# Fitting a minibinder to the helical surface of SdpR

A surface rich in leucine, phenylalanine and other nonpolar side chains offers few hydrogen bonds to guide a partner into place. A binder has to match its shape while accommodating the charged groups nearby. That is the problem posed by this mostly helical site on SdpR, a bacterial transcriptional repressor. All structures and binding outcomes described here come from computation, and none from measurement.

Target sequence: MNMDNDLIFKALADKSRRTLLDALCARNGQNLNELCEHLSMSRQAVMKHLHILEDANLVVVHWEGREKLHYLNPVPLQETFGRWIAKYERNRLLALDNLKNILEHDKSSSSPKKRK

Starting binder sequence: SELERLKRIYRWLKGIERMLERMYDFVYSNSDPDDPAAQEALLEKEMLIFFLRIIIQLTAQQIRAVEAAD

Predicted structure:
Amino acid sequence: MNMDNDLIFKALADKSRRTLLDALCARNGQNLNELCEHLSMSRQAVMKHLHILEDANLVVVHWEGREKLHYLNPVPLQETFGRWIAKYERNRLLALDNLKNILEHDKSSSSPKKRK
Amino acid sequence: SELERLKRIYRWLKGIERMLERMYDFVYSNSDPDDPAAQEALLEKEMLIFFLRIIIQLTAQQIRAVEAAD
Repeated sequence: MNMDNDLIFKALADKSRRTLLDALCARNGQNLNELCEHLSMSRQAVMKHLHILEDANLVVVHWEGREKLHYLNPVPLQETFGRWIAKYERNRLLALDNLKNILEHDKSSSSPKKRK
Repeated sequence: SELERLKRIYRWLKGIERMLERMYDFVYSNSDPDDPAAQEALLEKEMLIFFLRIIIQLTAQQIRAVEAAD
């Protein structure tokens, strides 16, 4: 199952959507009215933002009767961050590999004493 | 222990957060505000810092839950 990094970054480009995710991180299982309390915008605007977050799979919905409850889905965030941090760690490892290659060049010029 | 492992992870994540914040500050301080490439780099870092802060918050919640169970 592939996650769309571009969709996730576009969903997170808006500060209000980040505020909604912060609110759900603090307390999961909120309905629209509760989520509106965290923002100073219209109910309709909050609904639009929640729809965008659902489409990006950053929010999942569970219906309890007629109540639509919203939950933070941390999996796409963890996967995206994991891929991103691995890129930075690999660059550090590449720098260490370059040093190792320099040492192996020095080793190839070493005396035959390394016969073992 | 699980608590010590979670606290170690938390400290590691906070270290990465500080690293990202320094990278952001460096780009911000050393770039032309009208340079589109610099602005994209700043946005990318801002969003990565937000990702990390969510993960840090979830880790802190786990630490508090383990402490409360004791």

The binder has 70 residues and meets the target with two helices. Each variant makes one edit to the best design so far and is compared with that design. An edit is carried forward only where stated.

## The tryptophan contact and the target's N-terminal region

What does L20I, which moves a side-chain branch closer to the backbone, do in the binder's first helix?

Result: Predicted affinity falls. L20 rests against target W84, whereas the isoleucine variant cannot be placed reliably on the target. Leucine's shape may suit the tryptophan ring better, but there are no dependable new contacts to confirm this.

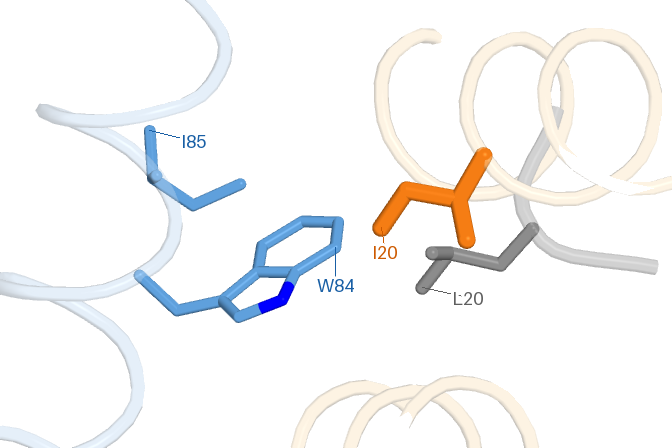
L20I near target W84 and I85, with the old side chain in gray, the new one in orange and target residues in blue. Here and below, any dashes link polar atoms that lie close in one sampled model; the text goes by what most predictions agree on, which may be fewer bonds.

How does the second helix respond to M47I?

Result: Predicted affinity rises sharply, and M47I is carried forward. Methionine touches target F9, L12 and A13, and isoleucine keeps F9 and L12. The binder also shifts, bringing its W12 against target I85 and its L48 against target F9. The shorter, less flexible side chain plausibly lets both helices settle into a better fit.

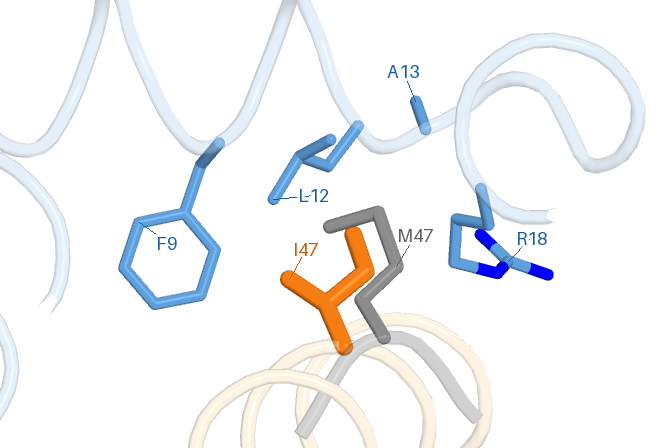
M47I beside target F9, L12, A13 and R18.

What happens when F50V replaces an aromatic ring with a small branched group?

Result: Computed binding goes down steeply. Binder F50 spans target L12, R18, L21 and D22, while the valine variant has no trustworthy bound arrangement. Valine is probably too short to cover that stretch of surface.

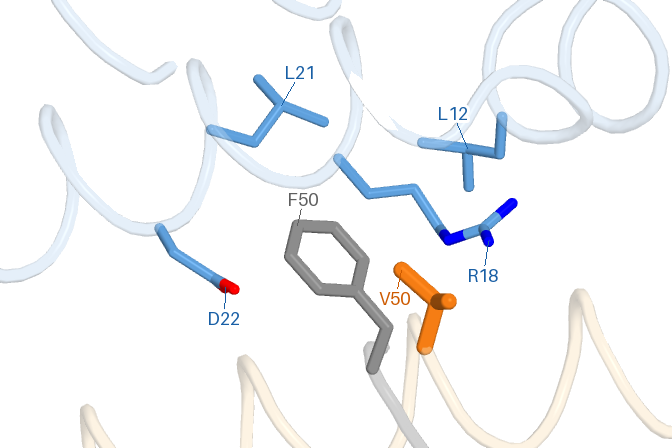
F50V with target L12, R18, L21 and D22.

What follows from E46Q, which keeps the side chain's size but removes its charge?

Result: The edit is predicted to destabilize the complex. Binder E46 lies against target R18 and forms a salt bridge with it, but glutamine only grazes the arginine. Since the two side chains are so alike in shape, the lost charge pairing is the likely cause.

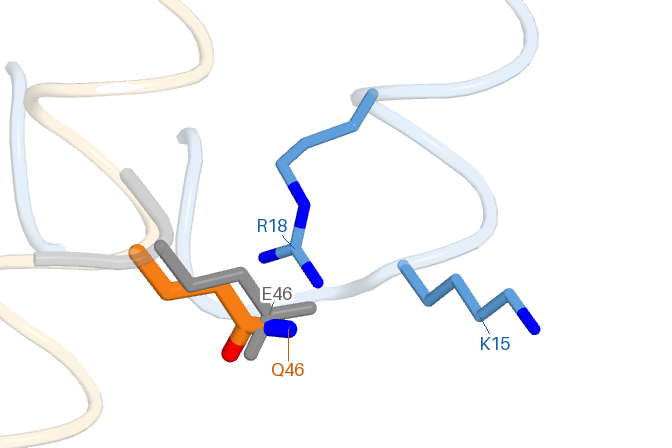
E46Q near target K15 and R18.

How does the binder fare with L43F?

Result: Predicted affinity is about the same. Leucine and phenylalanine both sit against target A13. The ring finds no further partner, which may be why its extra surface brings no benefit.

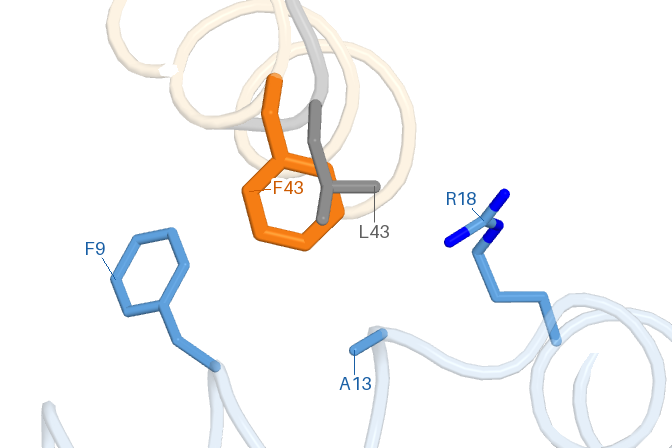
L43F alongside target F9, A13 and R18.

## The surfaces around target C25 and F81

What is the effect of I54Y, which introduces a ring bearing a hydroxyl group?

Result: This variant is expected to be a much weaker binder. Binder I54 nestles against target C25 and L77, and with tyrosine the binding position becomes uncertain. A long, rigid ring may not fit the space that isoleucine occupies.

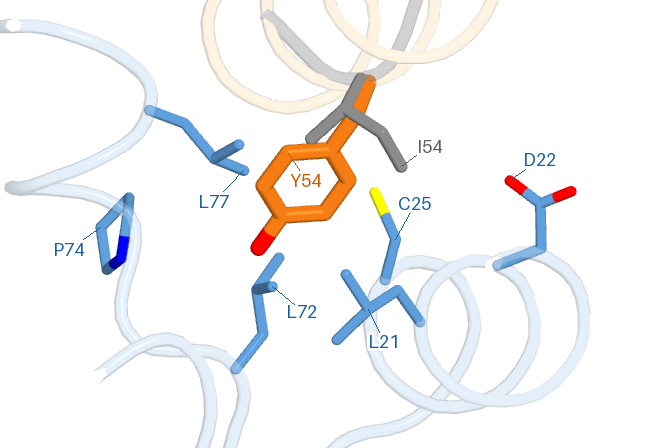
I54Y laid onto the earlier design's pose, among target residues including C25, L72 and L77.

What does I16P do to the contact made by the first helix?

Result: Computed binding holds roughly steady. Binder I16 leans on target I85, while proline only brushes W84 and I85. Proline usually strains a helix because it lacks a backbone hydrogen-bond donor, and the contacts do not explain why it is tolerated here.

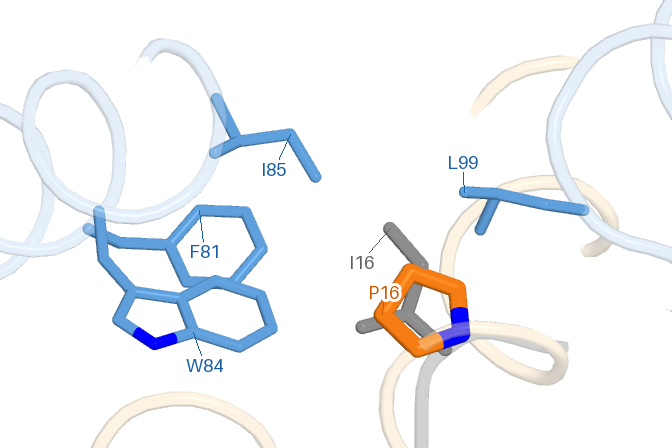
I16P near target F81, W84, I85 and L99.

And how does I16V behave at the same position?

Result: Predicted affinity again changes little. Valine meets target F81, where isoleucine meets I85. One nonpolar contact appears to stand in for another.

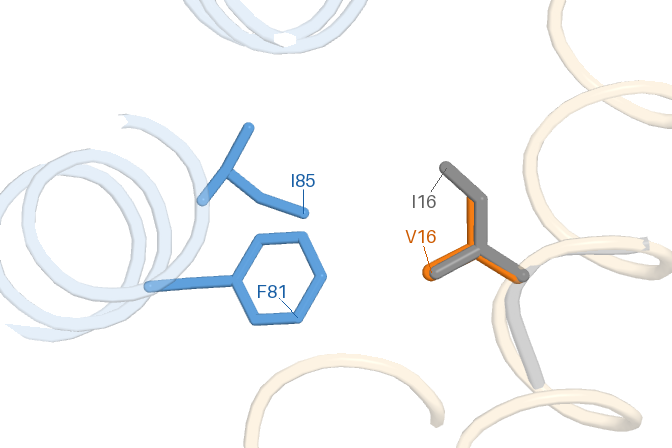
I16V with target F81 and I85, the old binder laid onto the new pose.

What comes of shortening a second-helix side chain with L52V?

Result: The edit is predicted to stabilize the complex, and it joins M47I in the best design so far. Both leucine and valine contact target F81, so the contacts alone do not account for the gain. A smaller group might sit more comfortably beside the ring.

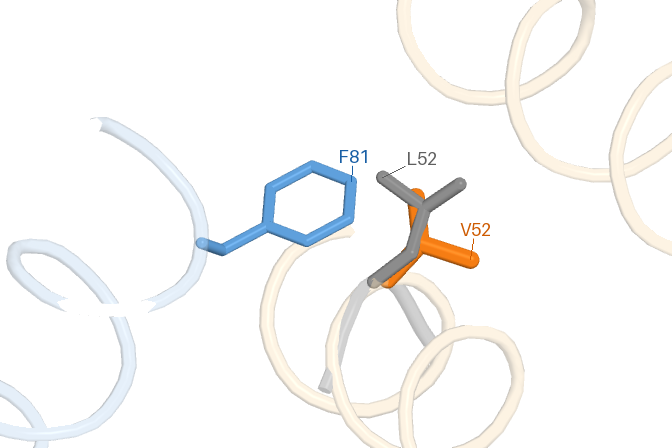
L52V next to target F81.

How does L58W, farther along the second helix, affect the complex?

Result: Predicted affinity decreases greatly. Binder L58 fits against target C25, L72 and P74. Tryptophan gives up all of these and merely skims Q78, suggesting that its double ring cannot occupy leucine's place.

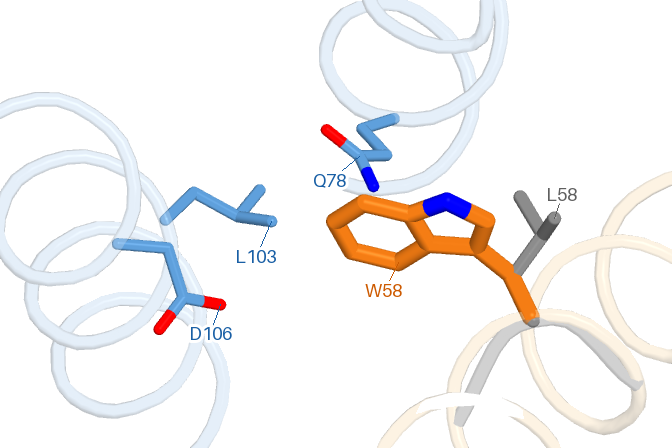
L58W with target Q78, L103 and D106, the old binder superimposed on the new pose.

What about tyrosine there, in L58Y?

Result: Computed binding goes down by a wide margin here too. Tyrosine retains target P74 but loses C25 and L72. Together, the two variants suggest that this patch suits a compact aliphatic group better than a bulky aromatic one.

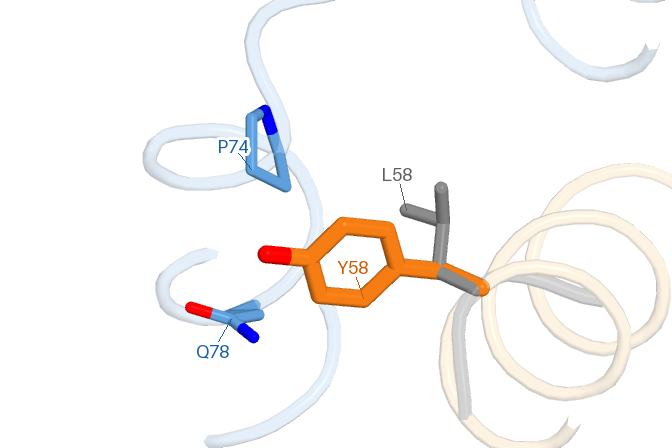
L58Y with target P74 and Q78, the old binder laid onto the new pose.

Does I55L, an exchange between isomers, make a difference?

Result: Predicted affinity stays about level. Isoleucine touches target Q78 and F81, and leucine keeps only F81. The contact with the glutamine seems dispensable in this setting.

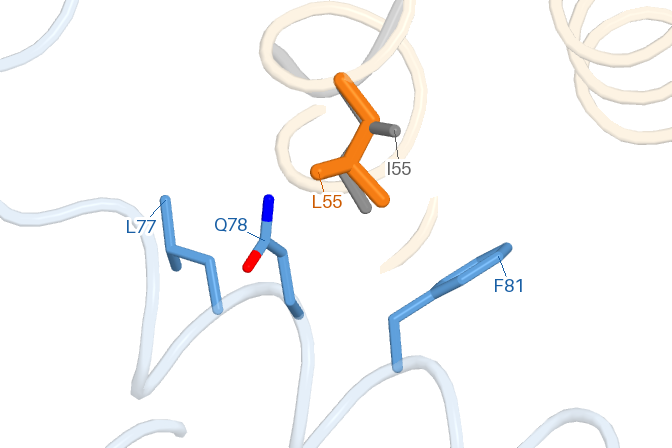
I55L beside target L77, Q78 and F81.

## The patch around target L12

What happens in the middle of the interface with F51I?

Result: Predicted affinity increases, and F51I is carried forward with M47I and L52V. Phenylalanine contacts target I8, F9, L12, L77, T80 and F81, of which isoleucine retains L12, L77 and T80. Meanwhile, binder W12 and L13 both gain contact with target F81. Removing the ring may give the first helix better access to that residue, outweighing the local losses.

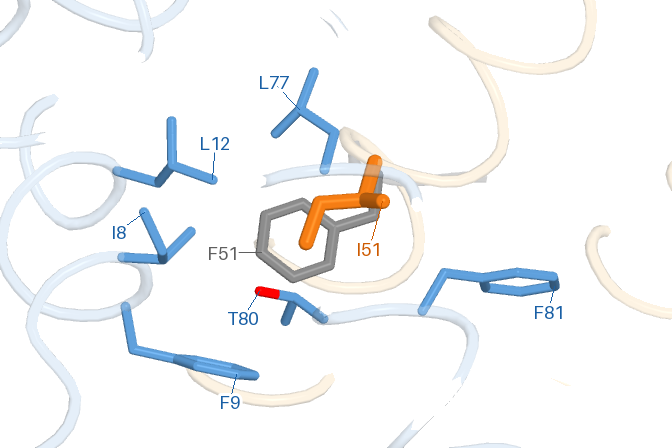
F51I among target I8, F9, L12, L77, T80 and F81.

What does trimming one carbon with I47V do?

Result: Computed binding is essentially unchanged. In the best design so far, I47 reaches target F9, L12 and A13, and valine keeps F9 and L12. This fits the idea that a compact, branched side chain matters more here than touching A13.

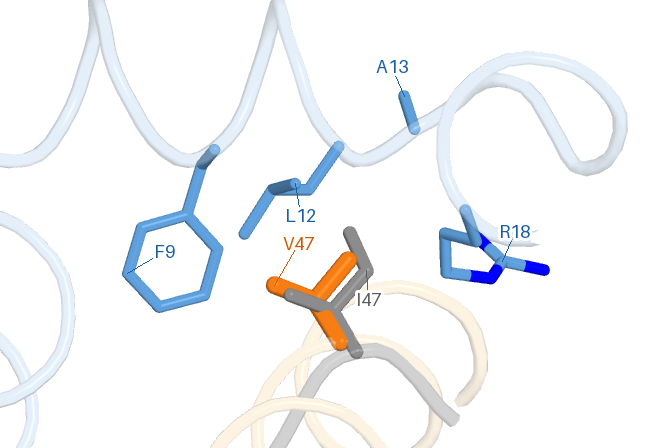
I47V near target F9, L12, A13 and R18.

## The cysteine patch and the first-helix flank

How does I54F, a ring without tyrosine's hydroxyl, perform?

Result: The edit is predicted to destabilize the complex severely. Phenylalanine keeps target C25 and L77 and adds L72, while binder I51 gains target F81. However, binder I55 loses target Q78, and binder L58 loses target L72. The ring appears to disturb its neighbors, pointing to bulk as a problem shared with tyrosine.

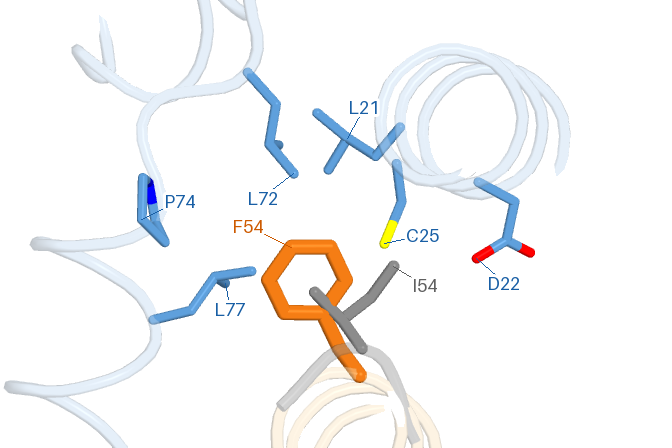
I54F among target residues including C25, L72, P74 and L77.

What does I16V do now that L52V and F51I are in place?

Result: Predicted affinity hardly moves. Binder I16 now touches both F81 and I85 of the target, and valine retains only F81. The position seems tolerant in this background as well.

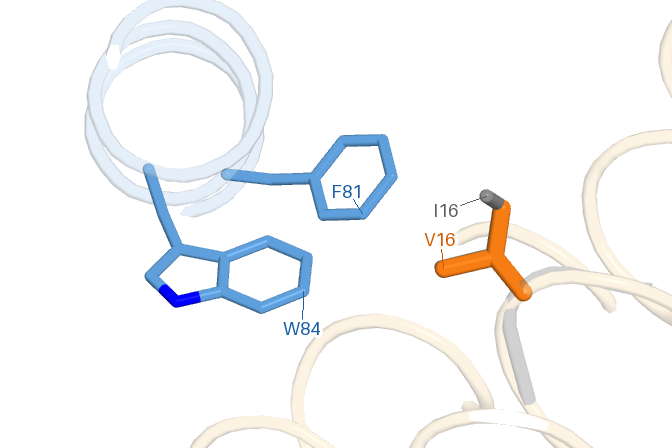
I16V with target F81 and W84, the old binder overlaid on the new pose.

What follows when Q61M exchanges a polar side chain for a nonpolar one?

Result: The variant is expected to bind about equally well. Glutamine donates a hydrogen bond to the backbone of target C25. Methionine makes a nonpolar contact with C25 instead, and binder L58 parts from target L72. The gain and losses may roughly cancel.

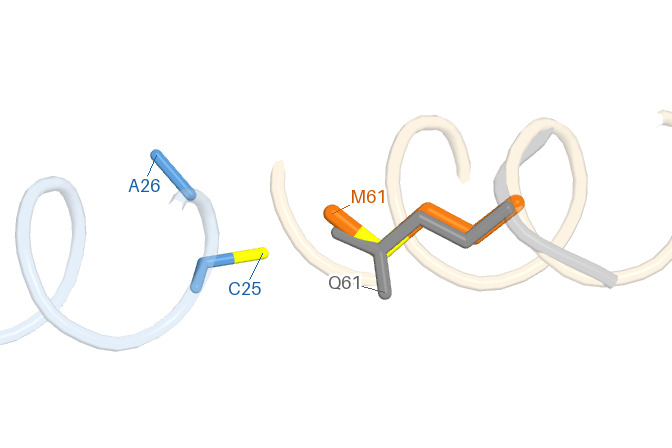
Q61M beside target C25 and A26.

How does the cysteine patch receive I54L?

Result: Computed binding remains much as it is. Leucine keeps target C25 and L77 and adds L72, while binder I51 loses target T80. Phenylalanine also reaches L72, so their different outcomes probably reflect size and shape more than that contact.

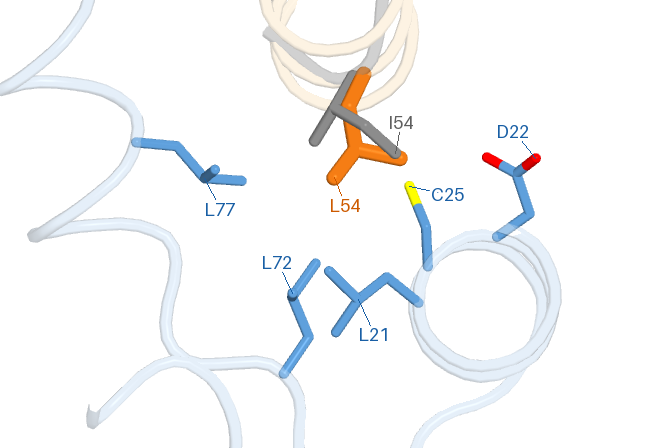
I54L with target L21, D22, C25, L72 and L77, the old binder laid onto the new pose.

## The whole interface

The best design overall combines M47I, F51I and L52V. Its predicted affinity is far higher than that of the starting design, and its interface is modelled with confidence.

Final binder sequence: SELERLKRIYRWLKGIERMLERMYDFVYSNSDPDDPAAQEALLEKEILIFIVRIIIQLTAQQIRAVEAAD

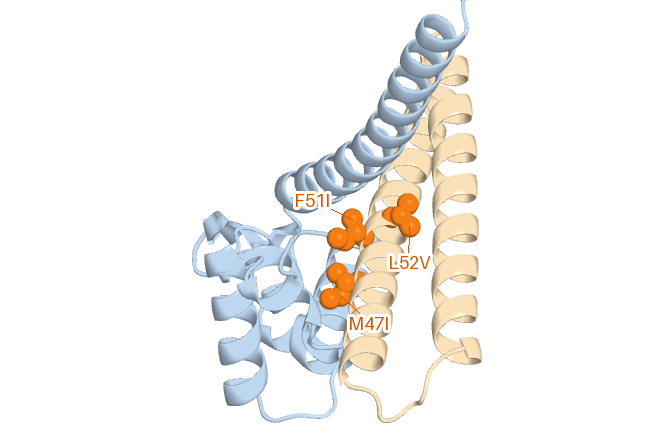
The final complex, with the target in pale blue, the binder in pale orange and side chains that differ from the start as orange spheres.

The predictions favor a largely nonpolar second helix with side chains sized to each patch. Compact, branched residues suit the middle: isoleucine or valine at binder position 47 against target F9 and L12, isoleucine at 51 against target L12, L77 and T80, and valine at 52 against target F81. Smaller is not always better, since position 50 strongly prefers phenylalanine to valine. Nearby, binder E46 supplies a negative charge for target R18.

The first helix covers target F81, W84 and I85, with leucine preferred over isoleucine at binder position 20. Binder positions 16, 43, 55 and 61 tolerate the edits tried without a predicted gain. Around target C25, the predictions favor isoleucine or leucine at binder position 54 and leucine at 58. They argue most strongly against placing aromatic rings at those two positions or shrinking F50 to valine, and also against neutralizing E46.